# Nanobody variants against heart fatty acid-binding protein from Parachela

Target, heart fatty acid-binding protein: MADITGKYSLESSENFDEYMQSIGVGFLKRKAASALSTAVVDITKTGPDAYVLKTTTTLKTTELPFVLNKEVPETTIDGREVKALFTLDGNILKQKQTGADGFESTIDREFTPTGLIATLYHKNVTAVRKYKKV

Starting nanobody: QVQLQESGGGVVGPGGSLRLACAFSGRNISSDIAAWFRQTPGEERDFVAAIAPGGARPSYGDFVEGRFTITRDNAKNTVNLQMNFLKPEDTADYYCAAVNFLDPDTDEEYWGQGTQVTVSS

The site spanned a target helix carrying Phe27, Leu28, Lys29, Lys31, Ala32 and Ala35, and nearby turns around Leu59 and Gly79. Initially, binder Phe37, Ala97, Val99 and Trp111 gathered around target Leu28, while binder Ile33 and Phe101 met target Leu59. Numbering is sequential along each chain rather than by an antibody scheme.

All structures and changes in binding were computed, not measured. Each variant was compared with the parent, the best design up to that point. Edits always refer to the binder.

## Leucine in place of Phe101 and Thr106, valine in place of Asp105, glutamate in place of Asp107

Predicted affinity fell, and the parent was kept. Phe101 had rested against target Leu59, and the Thr106 backbone had hydrogen-bonded to target Lys29. The variant could not be placed reliably, so the cause remained unclear.

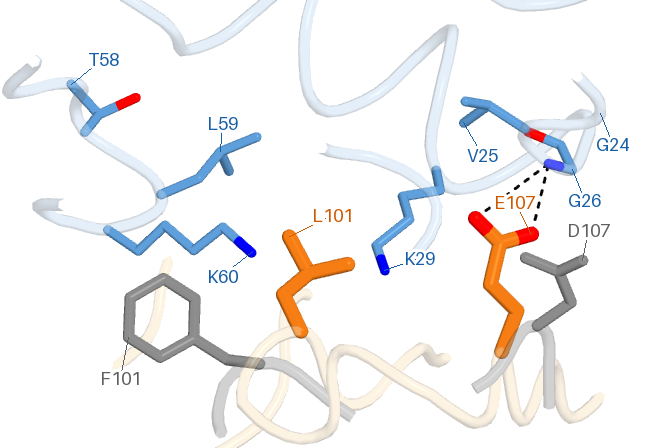
Leu101 and Glu107 near target Lys29 and Leu59, with old side chains gray, new ones orange and target residues blue. The close-ups each come from a single predicted structure, whose polar contacts are dashed; the text follows the consensus of the predictions, so the two can differ.

## Leucine in place of Phe101, glycine in place of Asp107

The edits were predicted to destabilize binding and were dropped. Leu101 kept the contact with target Leu59 and added Lys29, while position 107 stayed marginal. Aliphatic packing may have been a poor substitute for the ring.

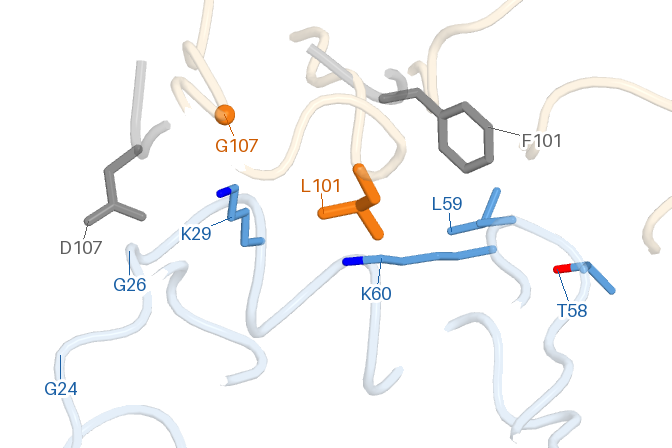
Leu101 and Gly107 near target Gly26, Lys29 and Leu59.

## Leucine in place of Ser59, isoleucine in place of Ala97

Computationally, this variant bound less favorably than the parent. Ser59 had hydrogen-bonded to the backbone of target Ala35, and Ala97 had touched target Leu28. Larger side chains may have crowded the helix, but no dependable pose emerged.

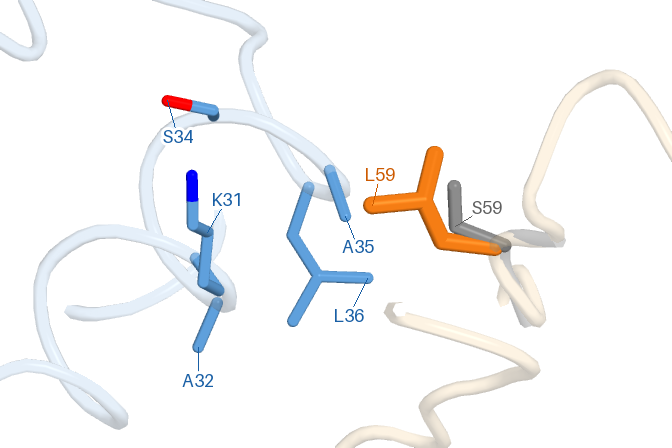
Leu59 near target Ala35 and Leu36, with the variant laid onto the parent's pose.

## Valine in place of Ile33, glutamine in place of Ser59, aspartate in place of Pro104, isoleucine in place of Glu109

With these edits, the nanobody became a weaker predicted binder, and the parent stood. Isoleucine could not reproduce the hydrogen bonds from Glu109 to the backbone of target Phe27 and Leu28, although an uncertain pose left the actual cause open.

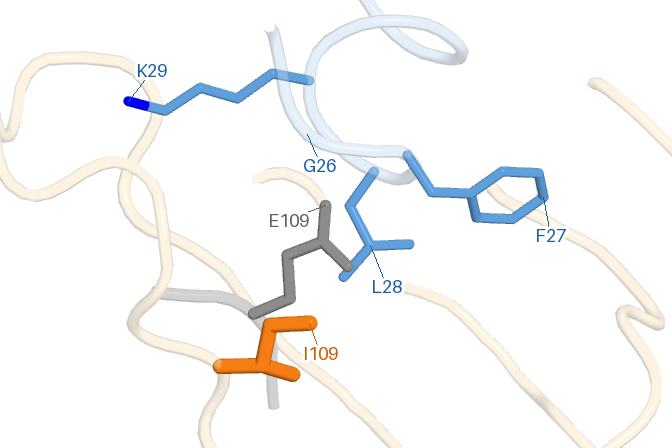
Ile109 near target Phe27 and Leu28.

## Histidine in place of Asp32, valine in place of Ile33, glycine in place of Ser59, aspartate in place of Glu109

Predicted affinity rose, and this variant became the parent. The contacts did not explain the gain. Val33 kept target Ala32 but lost Leu59, Gly59 gave up the hydrogen bond to target Ala35, and Asp109 retained only its packing against target Leu28. His32 made no lasting contact.

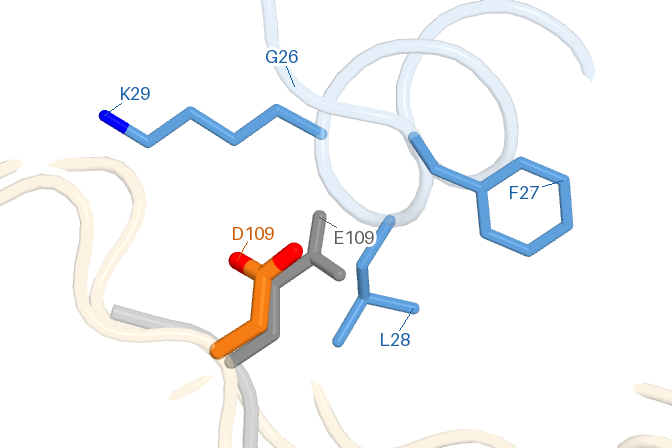
Asp109 near target Phe27 and Leu28.

## Isoleucine in place of Gly59, leucine in place of Pro104, tyrosine in place of Thr106

The predicted effect was strongly destabilizing, and the edits were discarded. Ile59 pressed against target Ala35, Leu104 traded target Gly79 for Thr75, and Tyr106 hydrogen-bonded to the backbone of target Gly79. These new contacts perhaps failed to offset the loss of proline's rigidity.

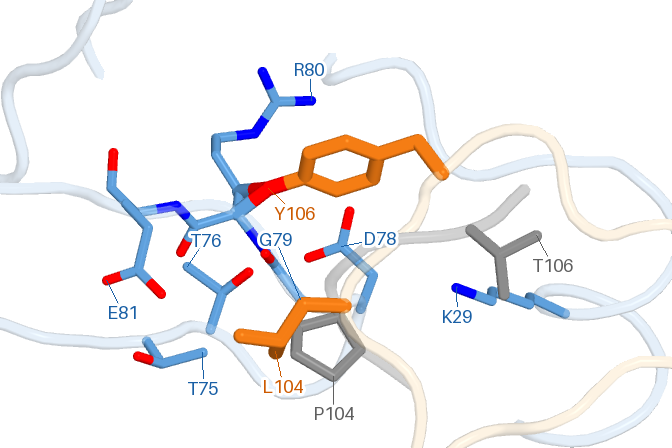
Leu104 and Tyr106 near target Thr75, Asp78 and Gly79.

## Aspartate in place of Asn100, asparagine in place of Leu102

In the model, this variant bound more favorably than the parent and replaced it. The Asp100 backbone gained a hydrogen bond to target Lys29, and Asn102 hydrogen-bonded to target Lys60, where leucine had only packed. The pose shifted: binder Val33 reached target Leu59, and binder Glu44 took over from Phe37 against target Phe27 while forming a salt bridge with Lys31. More polar residues plausibly suited this lysine-rich surface.

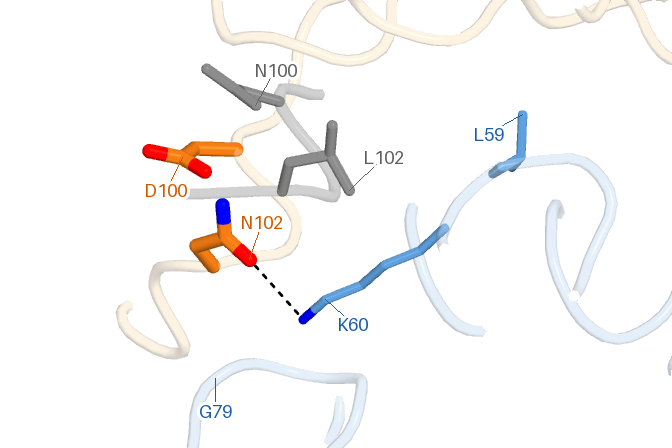
Asp100 and Asn102 near target Leu59, Lys60 and Gly79.

## Serine in place of Ile29, leucine in place of Ser31, threonine in place of Pro58

These edits yielded a weaker predicted binder and were not retained. Positions 29 and 31 stayed off the interface, and Thr58 only grazed target Ala35 and Leu36. Binder Glu44 lost target Phe27 and Lys31, suggesting an indirect cost.

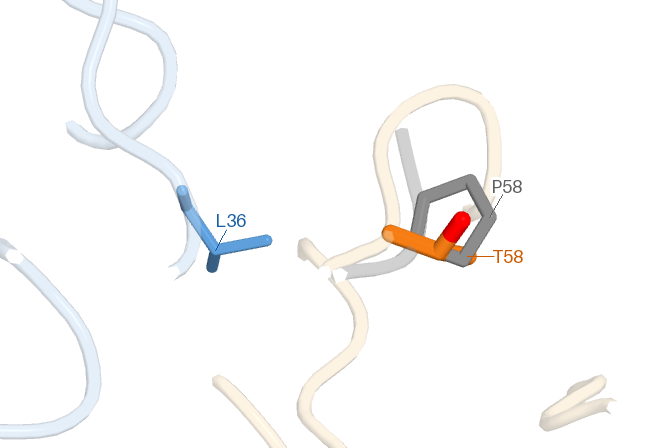
Thr58 near target Leu36, with the parent laid onto the new pose.

## Leucine in place of Ile51 and Ala52, lysine in place of Asp103, asparagine in place of Pro104

Predicted affinity fell sharply, leaving the parent unchanged. Leu52 spread across target Leu36, Thr58 and Leu59, and Asn104 hydrogen-bonded to target Lys60, but the pose moved and the Glu44 salt bridge broke. Position 103 lost its backbone hydrogen bond to target Lys29, and its new positive charge may have been unwelcome among the target's lysines.

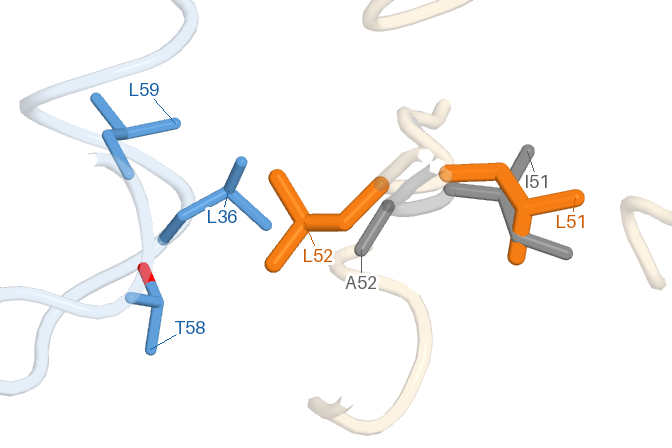
Leu51 and Leu52 near target Leu36, Thr58 and Leu59, with the parent laid onto the new pose.

## Serine in place of Ala52, tyrosine in place of Asp100, valine in place of Phe101, leucine in place of Asn102

This set was predicted to be highly destabilizing and was dropped. Ser52 lost target Leu59. In the shifted pose, positions 100 to 102 gave up their hydrogen bonds to target Lys29, Lys60 and Gly79, which probably left CDR3 poorly anchored.

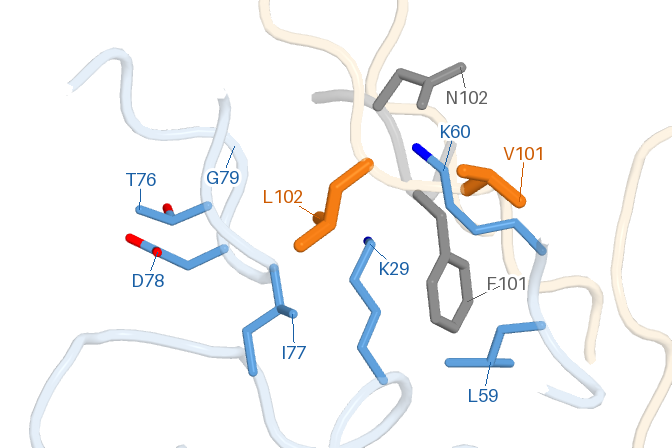
Val101 and Leu102 near target Lys29, Leu59 and Lys60.

## Isoleucine in place of Val33, phenylalanine in place of Ala50, histidine in place of Phe101, glutamate in place of Pro104

Computed binding was far less favorable than the parent's. Phe50 contacted target Ala32, Leu36 and Leu59, but the pose shifted, Ile33 left target Leu59 for Lys29, and His101 only skimmed the surface. Glu104 lay close to target Glu81, where repulsion was likely.

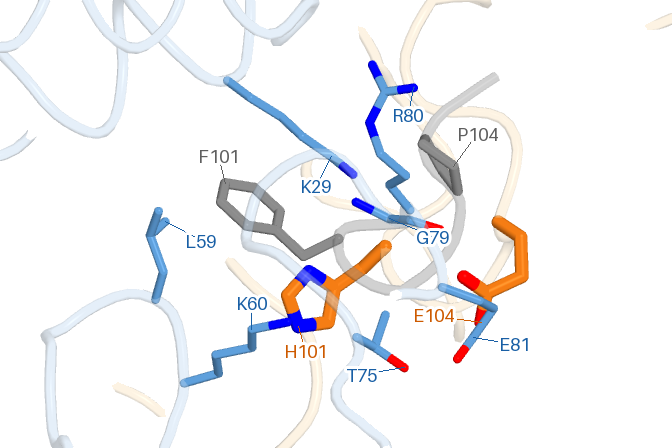
His101 and Glu104 near target Lys29, Lys60 and Glu81.

## Phenylalanine in place of Ala50, leucine in place of Pro53, alanine in place of Pro104

The nanobody became a much weaker predicted binder, and the parent was kept. Ala104 still met target Gly79, while Leu53 lacked contacts and position 50 moved from target Leu59 to Ala35. The added bulk may have displaced the binder, whose Phe47 lost target Ala32 and whose Glu44 lost its salt bridge.

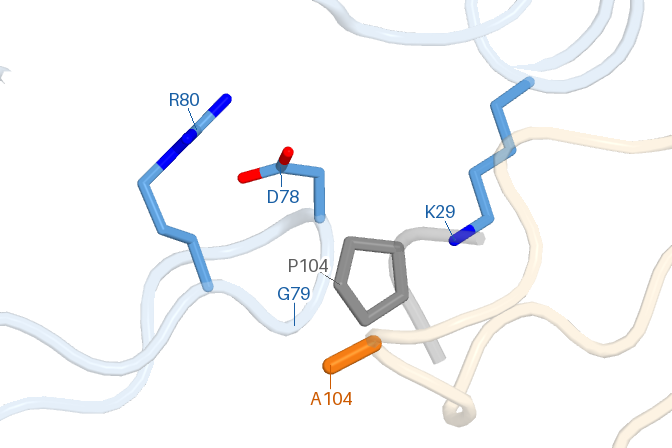
Ala104 near target Gly79 and Arg80.

## Histidine in place of Pro58, asparagine in place of Phe101, tyrosine in place of Asn102 and Pro104

Predicted affinity declined, and the edits were set aside. His58 and Asn101 made only glancing contacts in a shifted pose. Tyr104 took over the hydrogen bond to target Lys60 from position 102, apparently without compensating for the lost Phe101 packing.

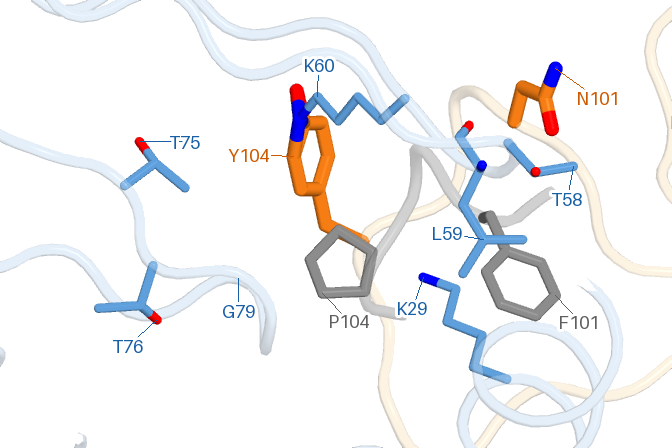
Asn101 and Tyr104 near target Leu59, Lys60 and Gly79, with the parent laid onto the new pose.

## Valine in place of Ala50, leucine in place of Arg57, tryptophan in place of Phe101, serine in place of Thr106

The modelled effect on binding was destabilizing, so the parent remained. Trp101 covered target Lys29, Leu59 and Lys60 but lacked the backbone hydrogen bonds of Phe101, suggesting that a ring alone was insufficient. The pose shifted, Val50 left target Leu59, and Leu57 could not reproduce arginine's hydrogen bond to the backbone of target Thr57.

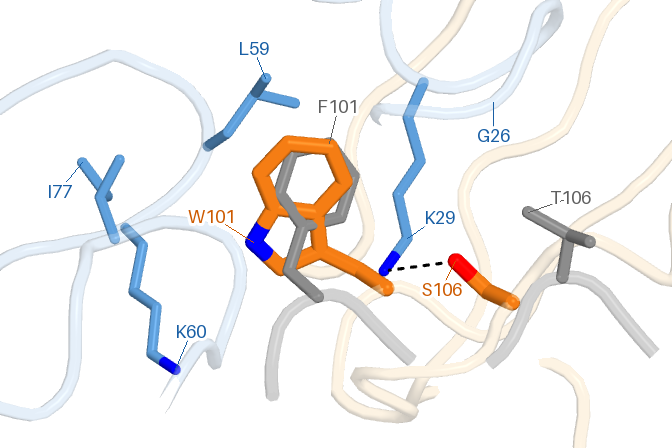
Trp101 and Ser106 near target Lys29, Leu59 and Lys60.

## Threonine in place of Arg57, serine in place of Gly59

Computationally, this variant bound much less favorably than the parent. Ser59 touched target Leu36, but threonine, probably too short, lost the hydrogen bond to target Thr57. Binder Glu44 and Arg45 also disengaged from target Phe27.

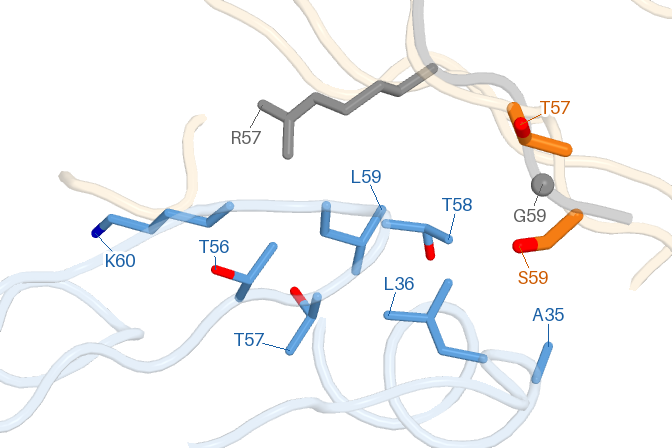
Thr57 and Ser59 near target Leu36, Thr57 and Thr58.

## Isoleucine in place of Ala98, tyrosine in place of Phe101 and Asp109, methionine in place of Tyr110

These edits produced a weaker predicted binder and were discarded. Tyr101 hydrogen-bonded to the backbone of target Lys29 but lost the bonds to Lys60 and Gly79. Positions 98, 109 and 110 all lost touch with target Leu28, which may have added to the cost.

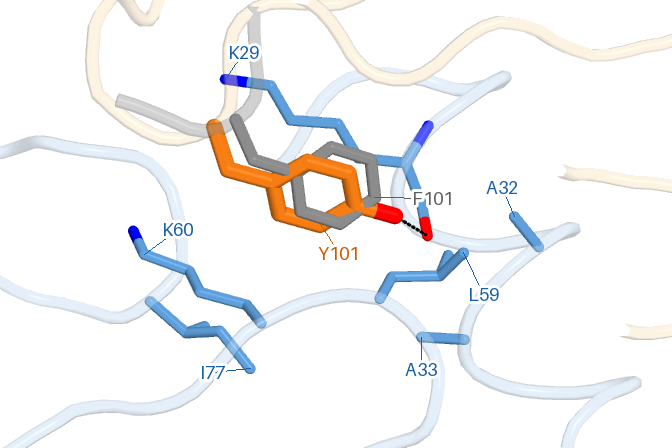
Tyr101 near target Lys29, Leu59 and Lys60.

## Serine in place of Gly54, threonine in place of Arg57 and Pro58

Predicted affinity dropped, and the parent stood. Ser54 stayed clear of the target. Binder Thr57 packed against target Thr58 instead of hydrogen-bonding to the neighboring backbone, and the Glu44 salt bridge disappeared. Both losses plausibly contributed.

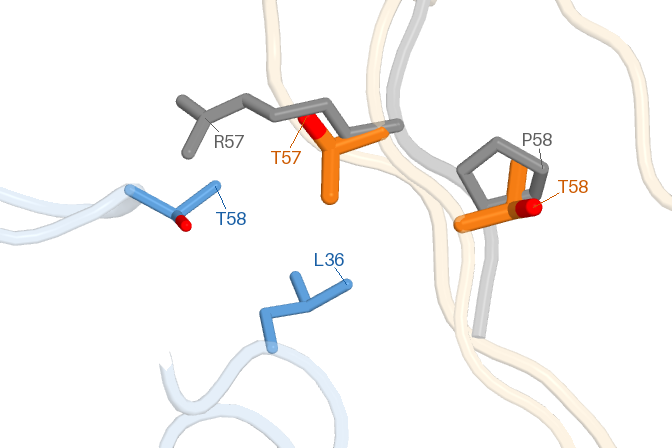
Thr57 and Thr58 near target Leu36 and Thr58, with the parent laid onto the new pose.

## Leucine in place of Ser31, alanine in place of Pro58, proline in place of Thr106

The edits were predicted to stabilize binding and were carried forward. None made substantial contact itself. Elsewhere, binder Phe37 regained target Phe27, the Phe101 backbone hydrogen-bonded to target Lys29, and Asp109 bonded to the backbone of target Leu28. Proline may have stiffened CDR3, although its contribution was not isolated.

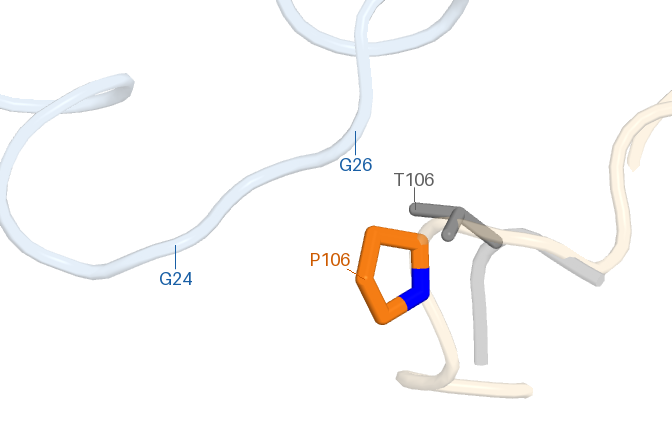
Pro106 near target Gly24 and Gly26.

## The resulting design

That variant was the best overall, with far better predicted binding than the start and a moderately confident interface. It carried Leu31, His32, Val33, Ala58, Gly59, Asp100, Asn102, Pro106 and Asp109.

Final nanobody: QVQLQESGGGVVGPGGSLRLACAFSGRNISLHVAAWFRQTPGEERDFVAAIAPGGARAGYGDFVEGRFTITRDNAKNTVNLQMNFLKPEDTADYYCAAVDFNDPDPDEDYWGQGTQVTVSS

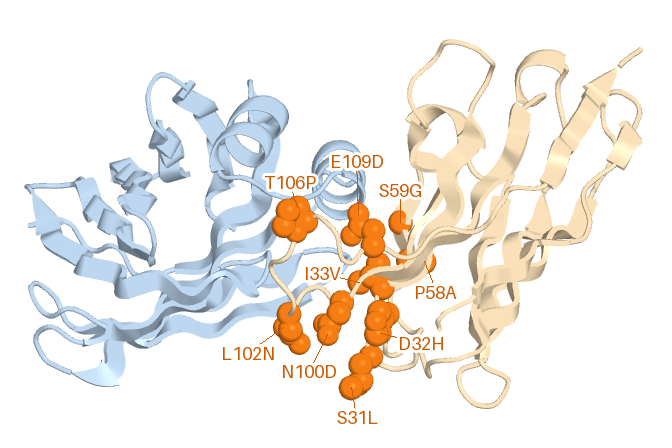
The final complex, with the target pale blue, the binder pale orange and side chains that differ from the start as orange spheres.

## What the predictions favored

Because edits came in groups, preferences at single positions remained inferences. The predictions favored hydrophobic cover for target Phe27 and Leu28, supplied by binder Phe37, Ala97, Val99 and Trp111, with Phe47 farther along the helix. Small nonpolar residues at binder positions 33 and 50 suited target Leu59, and the long Arg57 reached the backbone of target Thr57 and Thr58.

The target's lysines favored acidic or polar partners: binder Glu44 for Lys31, Asn102 for Lys60, and the backbone of Asp100, Phe101 and Asp103 for Lys29. Phenylalanine at binder position 101 and proline at 104, both beside target Gly79, appeared worth keeping, since every variant that replaced either fared worse.

The predictions disfavored bulk at binder positions 50 and 59, shortening Arg57, placing an acid near target Glu81, and gaining packing at the expense of the Glu44 salt bridge or the CDR3 hydrogen bonds.